Side-chain replacements in a nanobody directed at an AIG2-like domain

A helical methionine, followed directly by a loop histidine, marks the site studied here on a gamma-glutamylcyclotransferase AIG2-like domain-containing protein. The binder is a nanobody, numbered sequentially along its chain rather than by an antibody scheme. All structures and effects described come from computation, not from experiment.

Target sequence: MSKTIVAVYGTLLSGLHNHTLLEMHPDEVKFLGKGLADFYAIMYSAGGFPILSFVEPEYRPVVELYEVGEKTLKLLDQLEGYPGWYDRQERNFIGQTGEKIRAFIYFQNHAQDLDVVPLGDWRKYREGGNR

Starting nanobody: QVQLVESGGALVQPGGSLRLSCAASGFTSSNYVIRWYRQAPGKEREWVAGMFIGSNIKSYEDSVKGRFTISRDDARNTVYLQMNSLKPEDTAVYYCNVFDGANYWGQGTQVTVSS

In silico complex, binder last:
């Protein structure tokens, strides 16, 4: 079966509240490591979750990379409301050893008037007590 | 600690129905998935169905899709597996599993589909 790589940056990050969805089909998922976007975007805080936008980009998003199967991708699409609420695009990422990795990332370009998450790093933003 | 107790297993005729229950207690996290597995004699344990509690997202193994339905009663903190149109090949011990970063297993409930 074909495998897809997904970059996650918000509530699906390891240890955060949606992460276990990635393990619904545990034989379909492989953690590939932390990553950094090889592109610029902007991350907003919507309270308990971030929104990634390509409009007025500022930072390179900090992500985790997962190889997932088709069943798991369908569940992620359901969680994110793709295609209605969020869209997804395939983009380049840099892995922990400098390797280039193509992965899908979810985004929504309509967010406005929200706080910006510094450095595109949701985990660090949350650890700082920000919401 | 997390405790899982399955119930509802029984002997049933082909074409019949059963409802399995998984009563869960001791959760301190809202970040988890509940899965049903089954194991027939001499076979490896196989995944059957799962439910992500946070968003009520469900998934099924292909051979049970359309026949089995996973659901939850929030008031009783209990997850159900409704099994319809049962076949002899559904005979197995059914296990409830919770994954919250670690795996927790129940002791299982026997389902036997036989004339």
């Amino acid at each position: 079966m074909s495998k897809t790589i997904v970059a996650v940056y918000g509530t699906l990050l390891s240890g955060l509240h949606n992460h276990t969805l990635l393990e619904m089909h545990p034989d379909e998922v492989k953690f590939l490591g932390k990553g950094l976007a090889d592109f610029y975007a902007i991350m907003y805080s919507a309270g308990g979750f971030p929104i990634l936008s390509f409009v007025e980009p500022e930072y390179r998003p900090v992500v985790e990379l997962y190889e997932v199967g088709e069943k798991t991708l369908k569940l992620l699409d359901q969680l994110e409301g793709y295609p209605g609420w969020y869209d997804r695009q395939e983009r380049n990422f840099i892995g922990q050893t400098g390797e280039k990795i193509r992965a899908f990332i979810y985004f929504q370009n309509h967010a406005q008037d929200l706080d910006v998450v510094p450095l595109g790093d949701w985990r660090k933003y949350r650890e700082g007590g920000n919401r | 600690q997390v405790q899982l107790v399955e119930s509802g297993g029984a002997l049933v005729q082909p074409g019949g129905s059963l409802r399995l229950s998984c009563a869960a207690s001791g959760f301190t996290s809202s970040n988890y998935v509940i899965r049903w597995y089954r194991q027939a004699p001499g076979k490896e344990r196989e995944w059957v169905a799962g439910m992500f509690i946070g968003s009520n997202i469900k998934s099924y193994e292909d051979s049970v899709k359309g026949r089995f339905t996973i659901s939850r009663d929030d008031a009783r903190n209990t997850v159900y597996l409704q099994m319809n149109s049962l076949k002899p090949e559904d005979t197995a011990v059914y296990y409830c599993n919770v994954f919250d970063g670690a795996n927790y297993w129940g002791q299982g409930t026997q389902v036997t589909v036989s004339s």

The target's methionine, M24, shares a helical stretch with N18, T20, L21 and E23, flanked by the loop residues H17 and H25. Another helix contributes L75, Q78 and L79. Each variant is compared with the current lead, initially the starting nanobody, and all replacements are in the binder.

Predicted binding of the target after I57→Q deteriorates sharply. In CDR2, I57 rests against target L21, L75, Q78 and L79, whereas the glutamine variant cannot be placed reliably. A polar amide is probably a poor match for this leucine-rich patch.

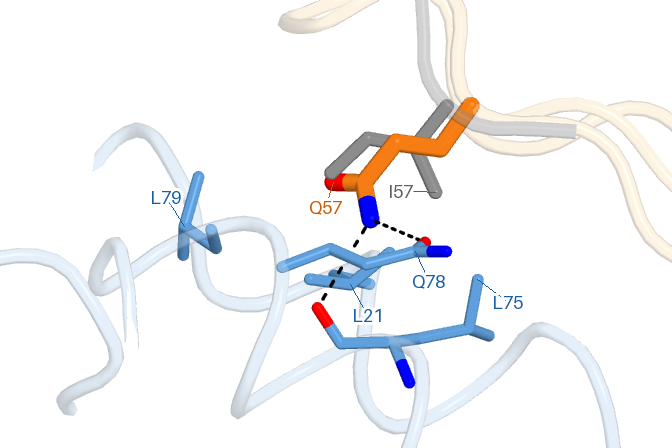
I57→Q beside target L21, L75, Q78 and L79, with the old side chain in gray, the new one in orange and target residues in blue. These views use one predicted model apiece and draw its polar contacts as dashes; the description keeps to bonds found in a majority of the models.

When F52→L is introduced into CDR2, modelled binding is greatly weakened. The phenylalanine lies against target N18 and L21, and no dependable complex emerges with leucine. Hydrophobic character alone appears insufficient here.

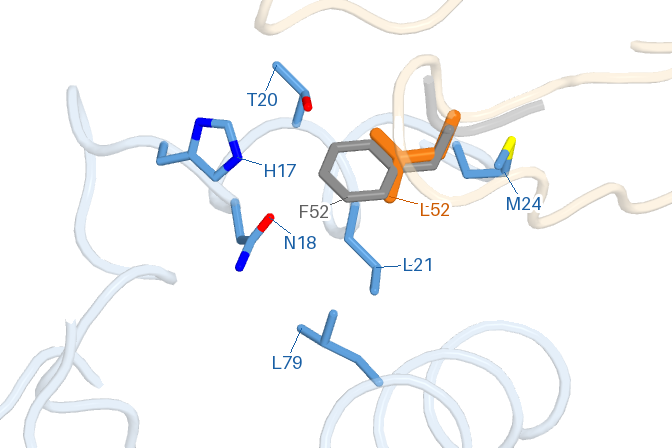
F52→L with target H17, N18, T20, L21, M24 and L79.

Carrying Y32→V in CDR1, the binder is expected to bind about as before. Both side chains only graze target T20, which suggests that the aromatic ring adds little to the interface. The lead keeps Y32.

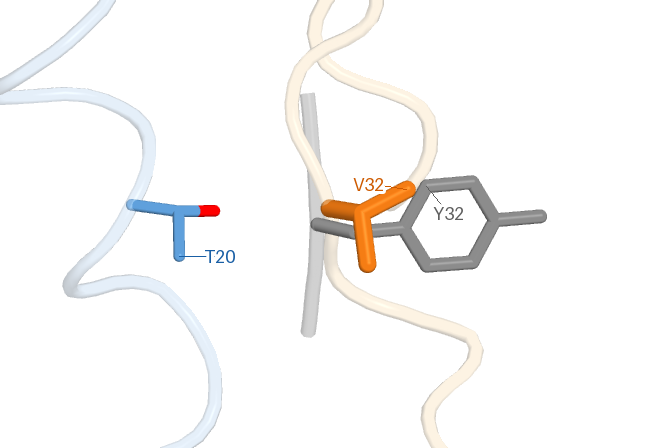
Y32→V near target T20.

Computed binding after N31→D and D100→L together falls steeply. N31 in CDR1 leans on target H17, while D100 in CDR3 only brushes T20, and the variant has no trustworthy placement. One replacement adds a negative charge and the other removes one, but their effects cannot be separated.

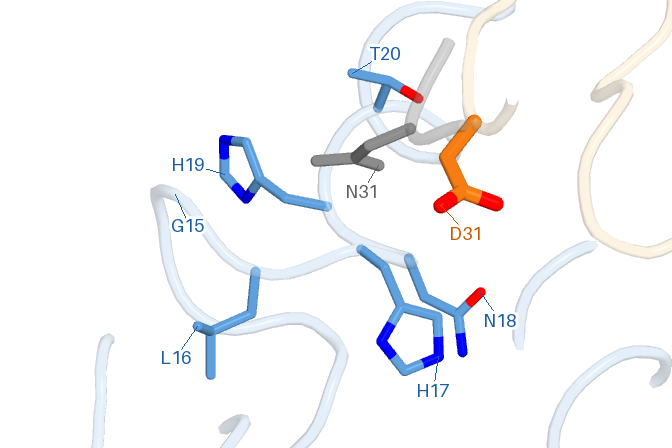
N31→D alongside target residues G15 through T20.

When R35→Q and F99→Y are introduced, predicted binding is much weaker, and the binding mode becomes uncertain. In the lead, R35 in CDR1 hydrogen-bonds to the backbone of target E23, and F99 in CDR3 lies over T20 and E23. Glutamine lacks the reach and charge of arginine, while tyrosine keeps the ring and adds a hydroxyl; this pair alone cannot assign the loss to either.

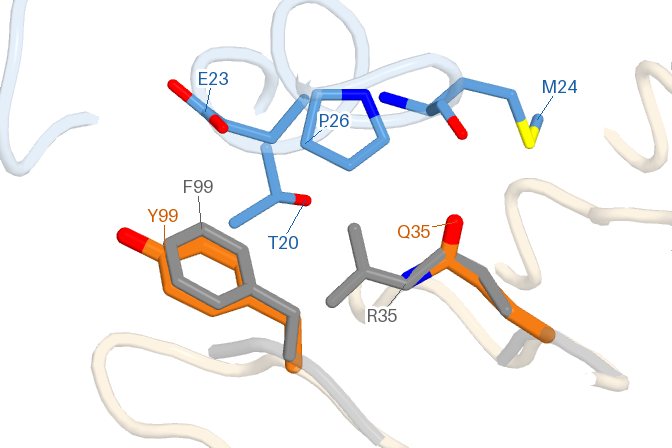
R35→Q and F99→Y, overlaid on the earlier design's pose, with target T20, E23, M24 and P26.

With G50→R in CDR2 and G101→D in CDR3, the binder is predicted to bind far less readily. The glycines lie at the margins of target M24 and T20, respectively, and the variant finds no convincing fit. Charged side chains may crowd the interface or restrict backbone conformations available to glycine.

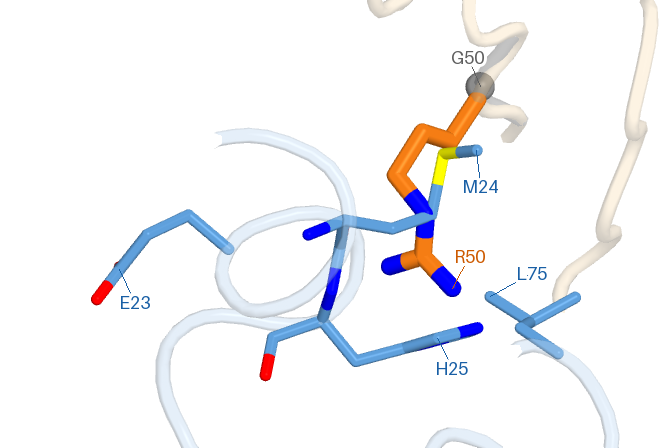
G50→R, overlaid on the earlier design's pose, with target E23, M24, H25 and L75.

Modelled binding after M51→Y and F99→W deteriorates markedly. M51 in CDR2 scarcely meets target M24, whereas F99 sits against T20 and E23. Both replacements add bulk, and either could disturb its loop, but the variant gives no reliable structure with which to judge.

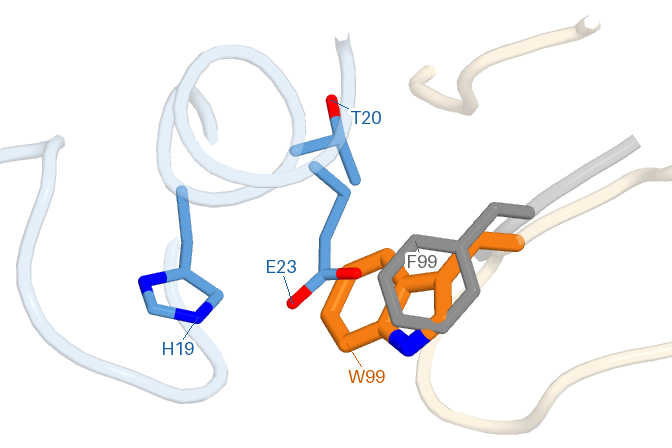
F99→W with target H19, T20 and E23.

When S59→V is introduced into CDR2, computed binding is severely weakened, leaving no well-defined complex. The serine hydrogen-bonds to target H25 and contacts both H25 and L75. Valine cannot form that side-chain bond, so a polar group seems to be needed beside the histidine.

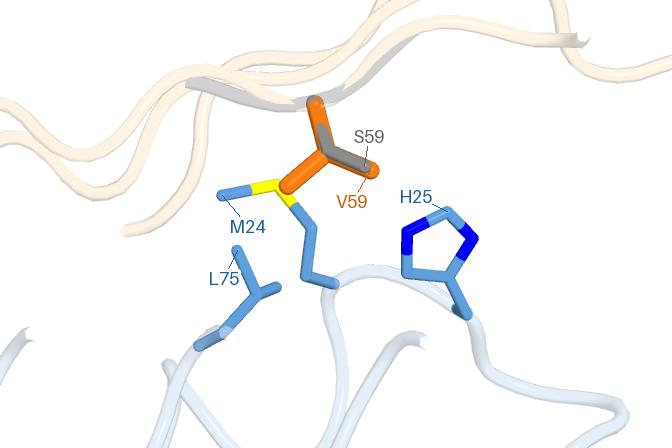
S59→V, overlaid on the earlier design's pose, with target M24, H25 and L75.

Bearing F99→G and G101→R, the binder is expected to bind less readily, and its position on the target is unresolved. The pair removes the ring covering target T20 and E23 and adds a long cation where glycine only skimmed T20. Lost packing is a plausible cause, although the arginine may also contribute.

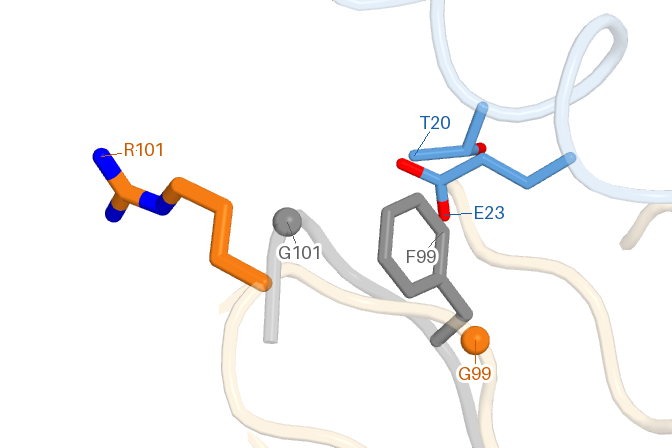
F99→G and G101→R with target T20 and E23.

Predicted binding after S59→D improves greatly. Aspartate preserves the hydrogen bond to target H25 and the contacts with H25 and L75, while binder framework residue W47, already bonded to the backbone of M24, now also packs against that residue. The carboxylate may be a stronger partner for histidine than a hydroxyl, consistent with the loss seen for valine. This variant becomes the current lead.

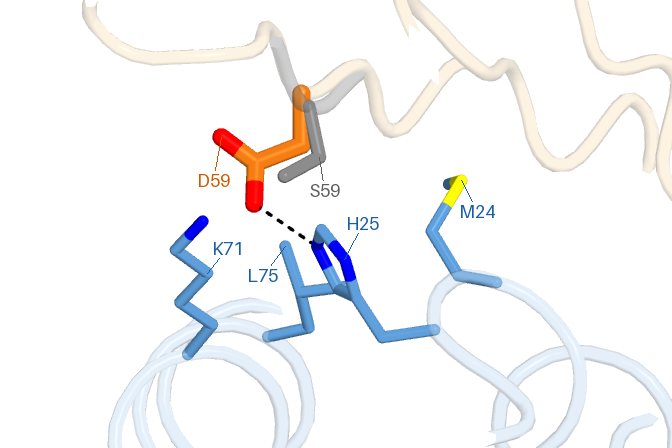
S59→D with target M24, H25, K71 and L75.

When R35→N is introduced into this lead, modelled binding is greatly weakened. The arginine bonds to the backbone of target E23 and here also lies against P26, while the asparagine variant cannot be positioned with confidence. A short, neutral amide probably fails to span the gap, which may also apply to the earlier glutamine.

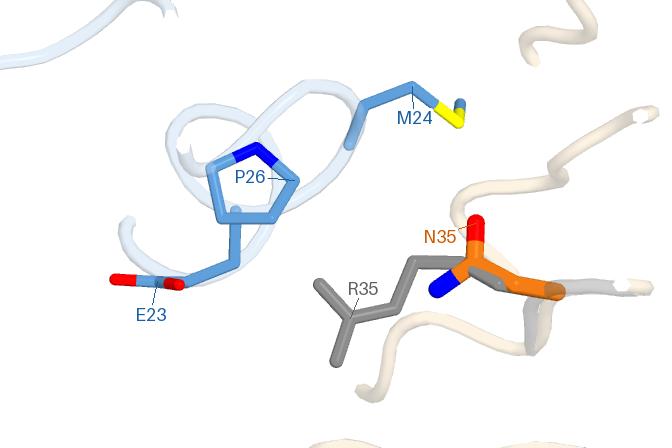
R35→N, overlaid on the earlier design's pose, with target E23, M24 and P26.

With S55→Q and I57→V in CDR2, the binder is predicted to bind far less readily and has no dependable placement. S55 lies at the fringe of target N18 and L79, and I57 in this lead contacts L21, Q78 and L79. Valine may underfill the hydrophobic patch, or the larger glutamine may intrude beside it.

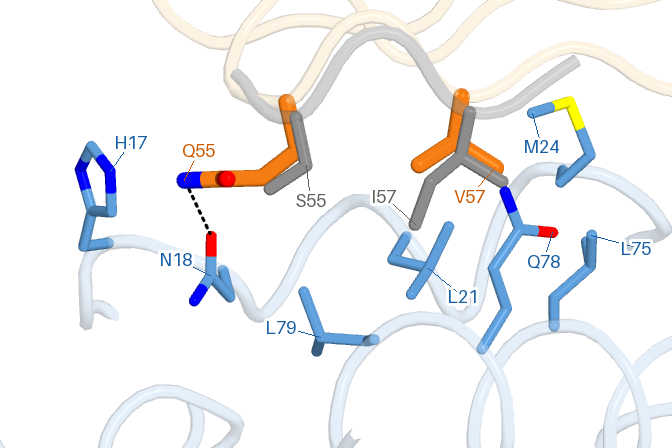
S55→Q and I57→V with target H17, N18, L21, M24, L75, Q78 and L79.

Computed binding after F52→M deteriorates sharply. Methionine keeps the contacts with target N18 and L21 and extends to T20 and M24; elsewhere, binder V33 meets E23 and R35 forms a salt bridge with it. However, binder I57 loses L21 and Q78, and F99 loses T20. The disrupted packing apparently outweighs the additions.

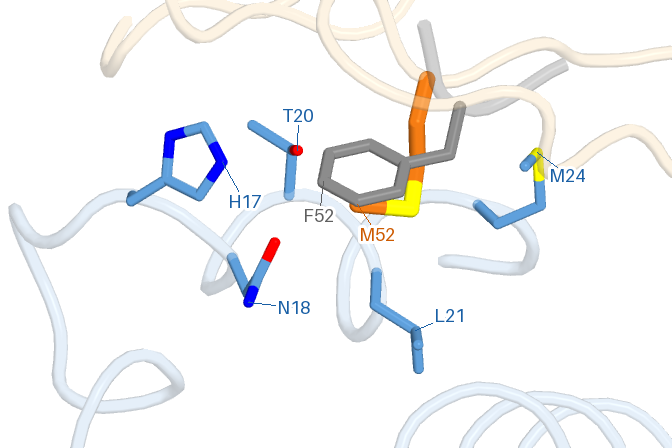
F52→M with target H17, N18, T20, L21 and M24.

When G50→L and F52→V are introduced, predicted binding is much weaker, and no credible arrangement is found. Leucine adds bulk where glycine just reaches target M24, and valine removes the ring from N18 and L21. Either could be responsible, though the result agrees with the other aliphatic replacements at position 52.

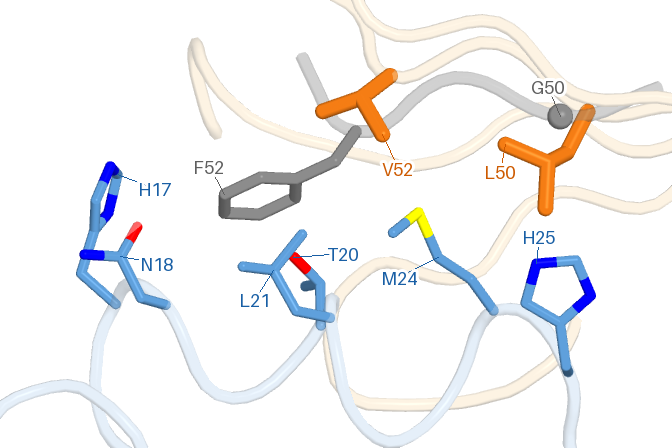
G50→L and F52→V with target H17, N18, T20, L21, M24 and H25.

Carrying F52→Q and G54→V in CDR2, the binder is expected to bind more readily. Glutamine gives up the packing on target N18, retains L21, and hydrogen-bonds to T20 and the backbone of H17. Valine rests on H17, where glycine made no lasting contact. Binder V33 also gains contact with E23, and R35 gains the salt bridge. The amide may succeed by satisfying polar groups that leucine, methionine and valine cannot, although its effect is not separated from that of V54. Both replacements enter the current lead.

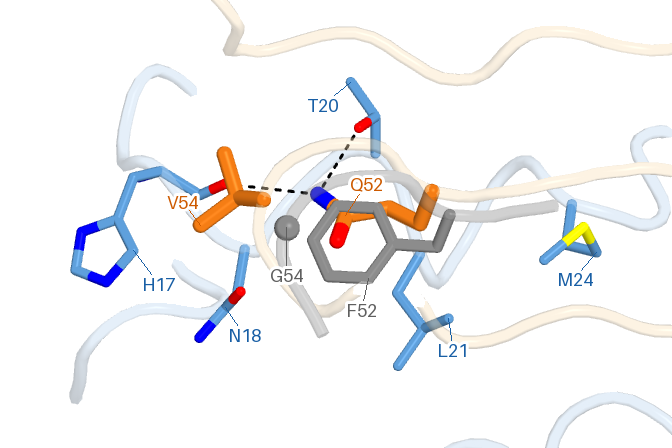
F52→Q and G54→V with target H17, N18, T20, L21 and M24.

Modelled binding after N31→H and F99→Y improves. Histidine maintains the contact with target H17, tyrosine maintains those with T20 and E23, and binder V33 gains a backbone hydrogen bond to T20. The new rings may seat the loops more closely, but neither can be credited alone. Tyrosine is evidently tolerated in this setting, hinting that R35→Q drove the earlier loss. Both replacements are kept.

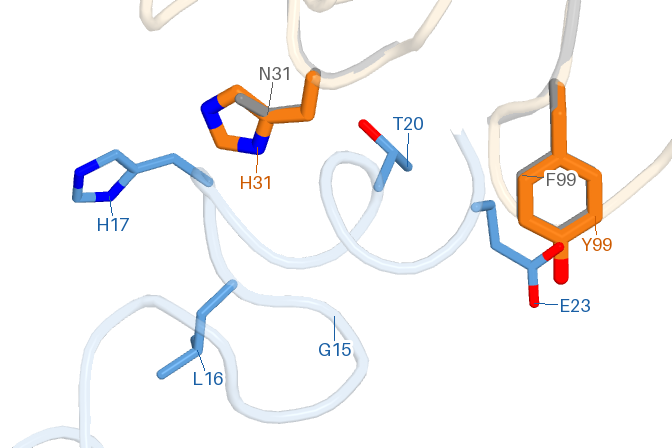
N31→H and F99→Y with target G15, L16, H17, T20 and E23.

The best design overall thus combines N31→H, F52→Q, G54→V, S59→D and F99→Y. Its interface is modelled with confidence, and its predicted binding is far better than that of the starting nanobody.

Final nanobody: QVQLVESGGALVQPGGSLRLSCAASGFTSSHYVIRWYRQAPGKEREWVAGMQIVSNIKDYEDSVKGRFTISRDDARNTVYLQMNSLKPEDTAVYYCNVYDGANYWGQGTQVTVSS

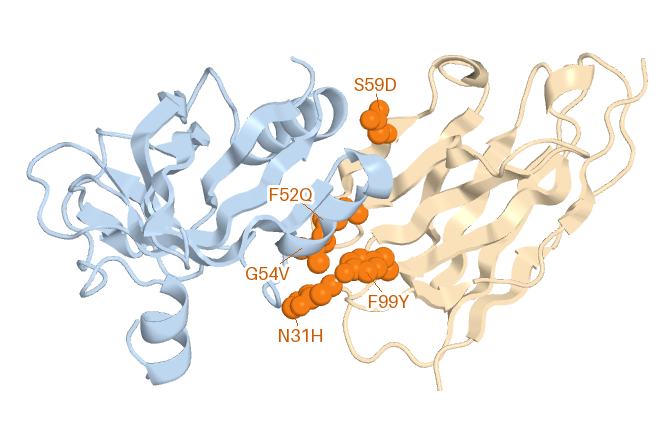
The whole final complex, with the target in pale blue, the binder in pale orange and the side chains that differ from the start as orange spheres.

For this target, the predictions favor a hydrophobic contact surrounded by well-placed polar groups. Binder position 57 suits isoleucine against target L21, L75, Q78 and L79, while V33 and W47 pack around M24. Position 59 favors a hydrogen-bonding partner for H25, with aspartate the best tested, and position 35 favors a long, positive arginine reaching E23. Beside target H17 and T20, the preferred arrangement pairs glutamine at 52 with valine at 54, and histidine at 31 with tyrosine at 99, each supported only as a pair. Position 32 accepts tyrosine or valine.

The predictions argue against a polar amide at binder position 57, valine at 59, a shorter neutral residue at 35, and leucine or methionine at 52. Enlarging the glycines at 50 and 101, or putting glycine or tryptophan at 99, also appears unfavorable, though only in combination with other replacements. New contacts are expected to help most when the existing packing at 57 and 99 survives.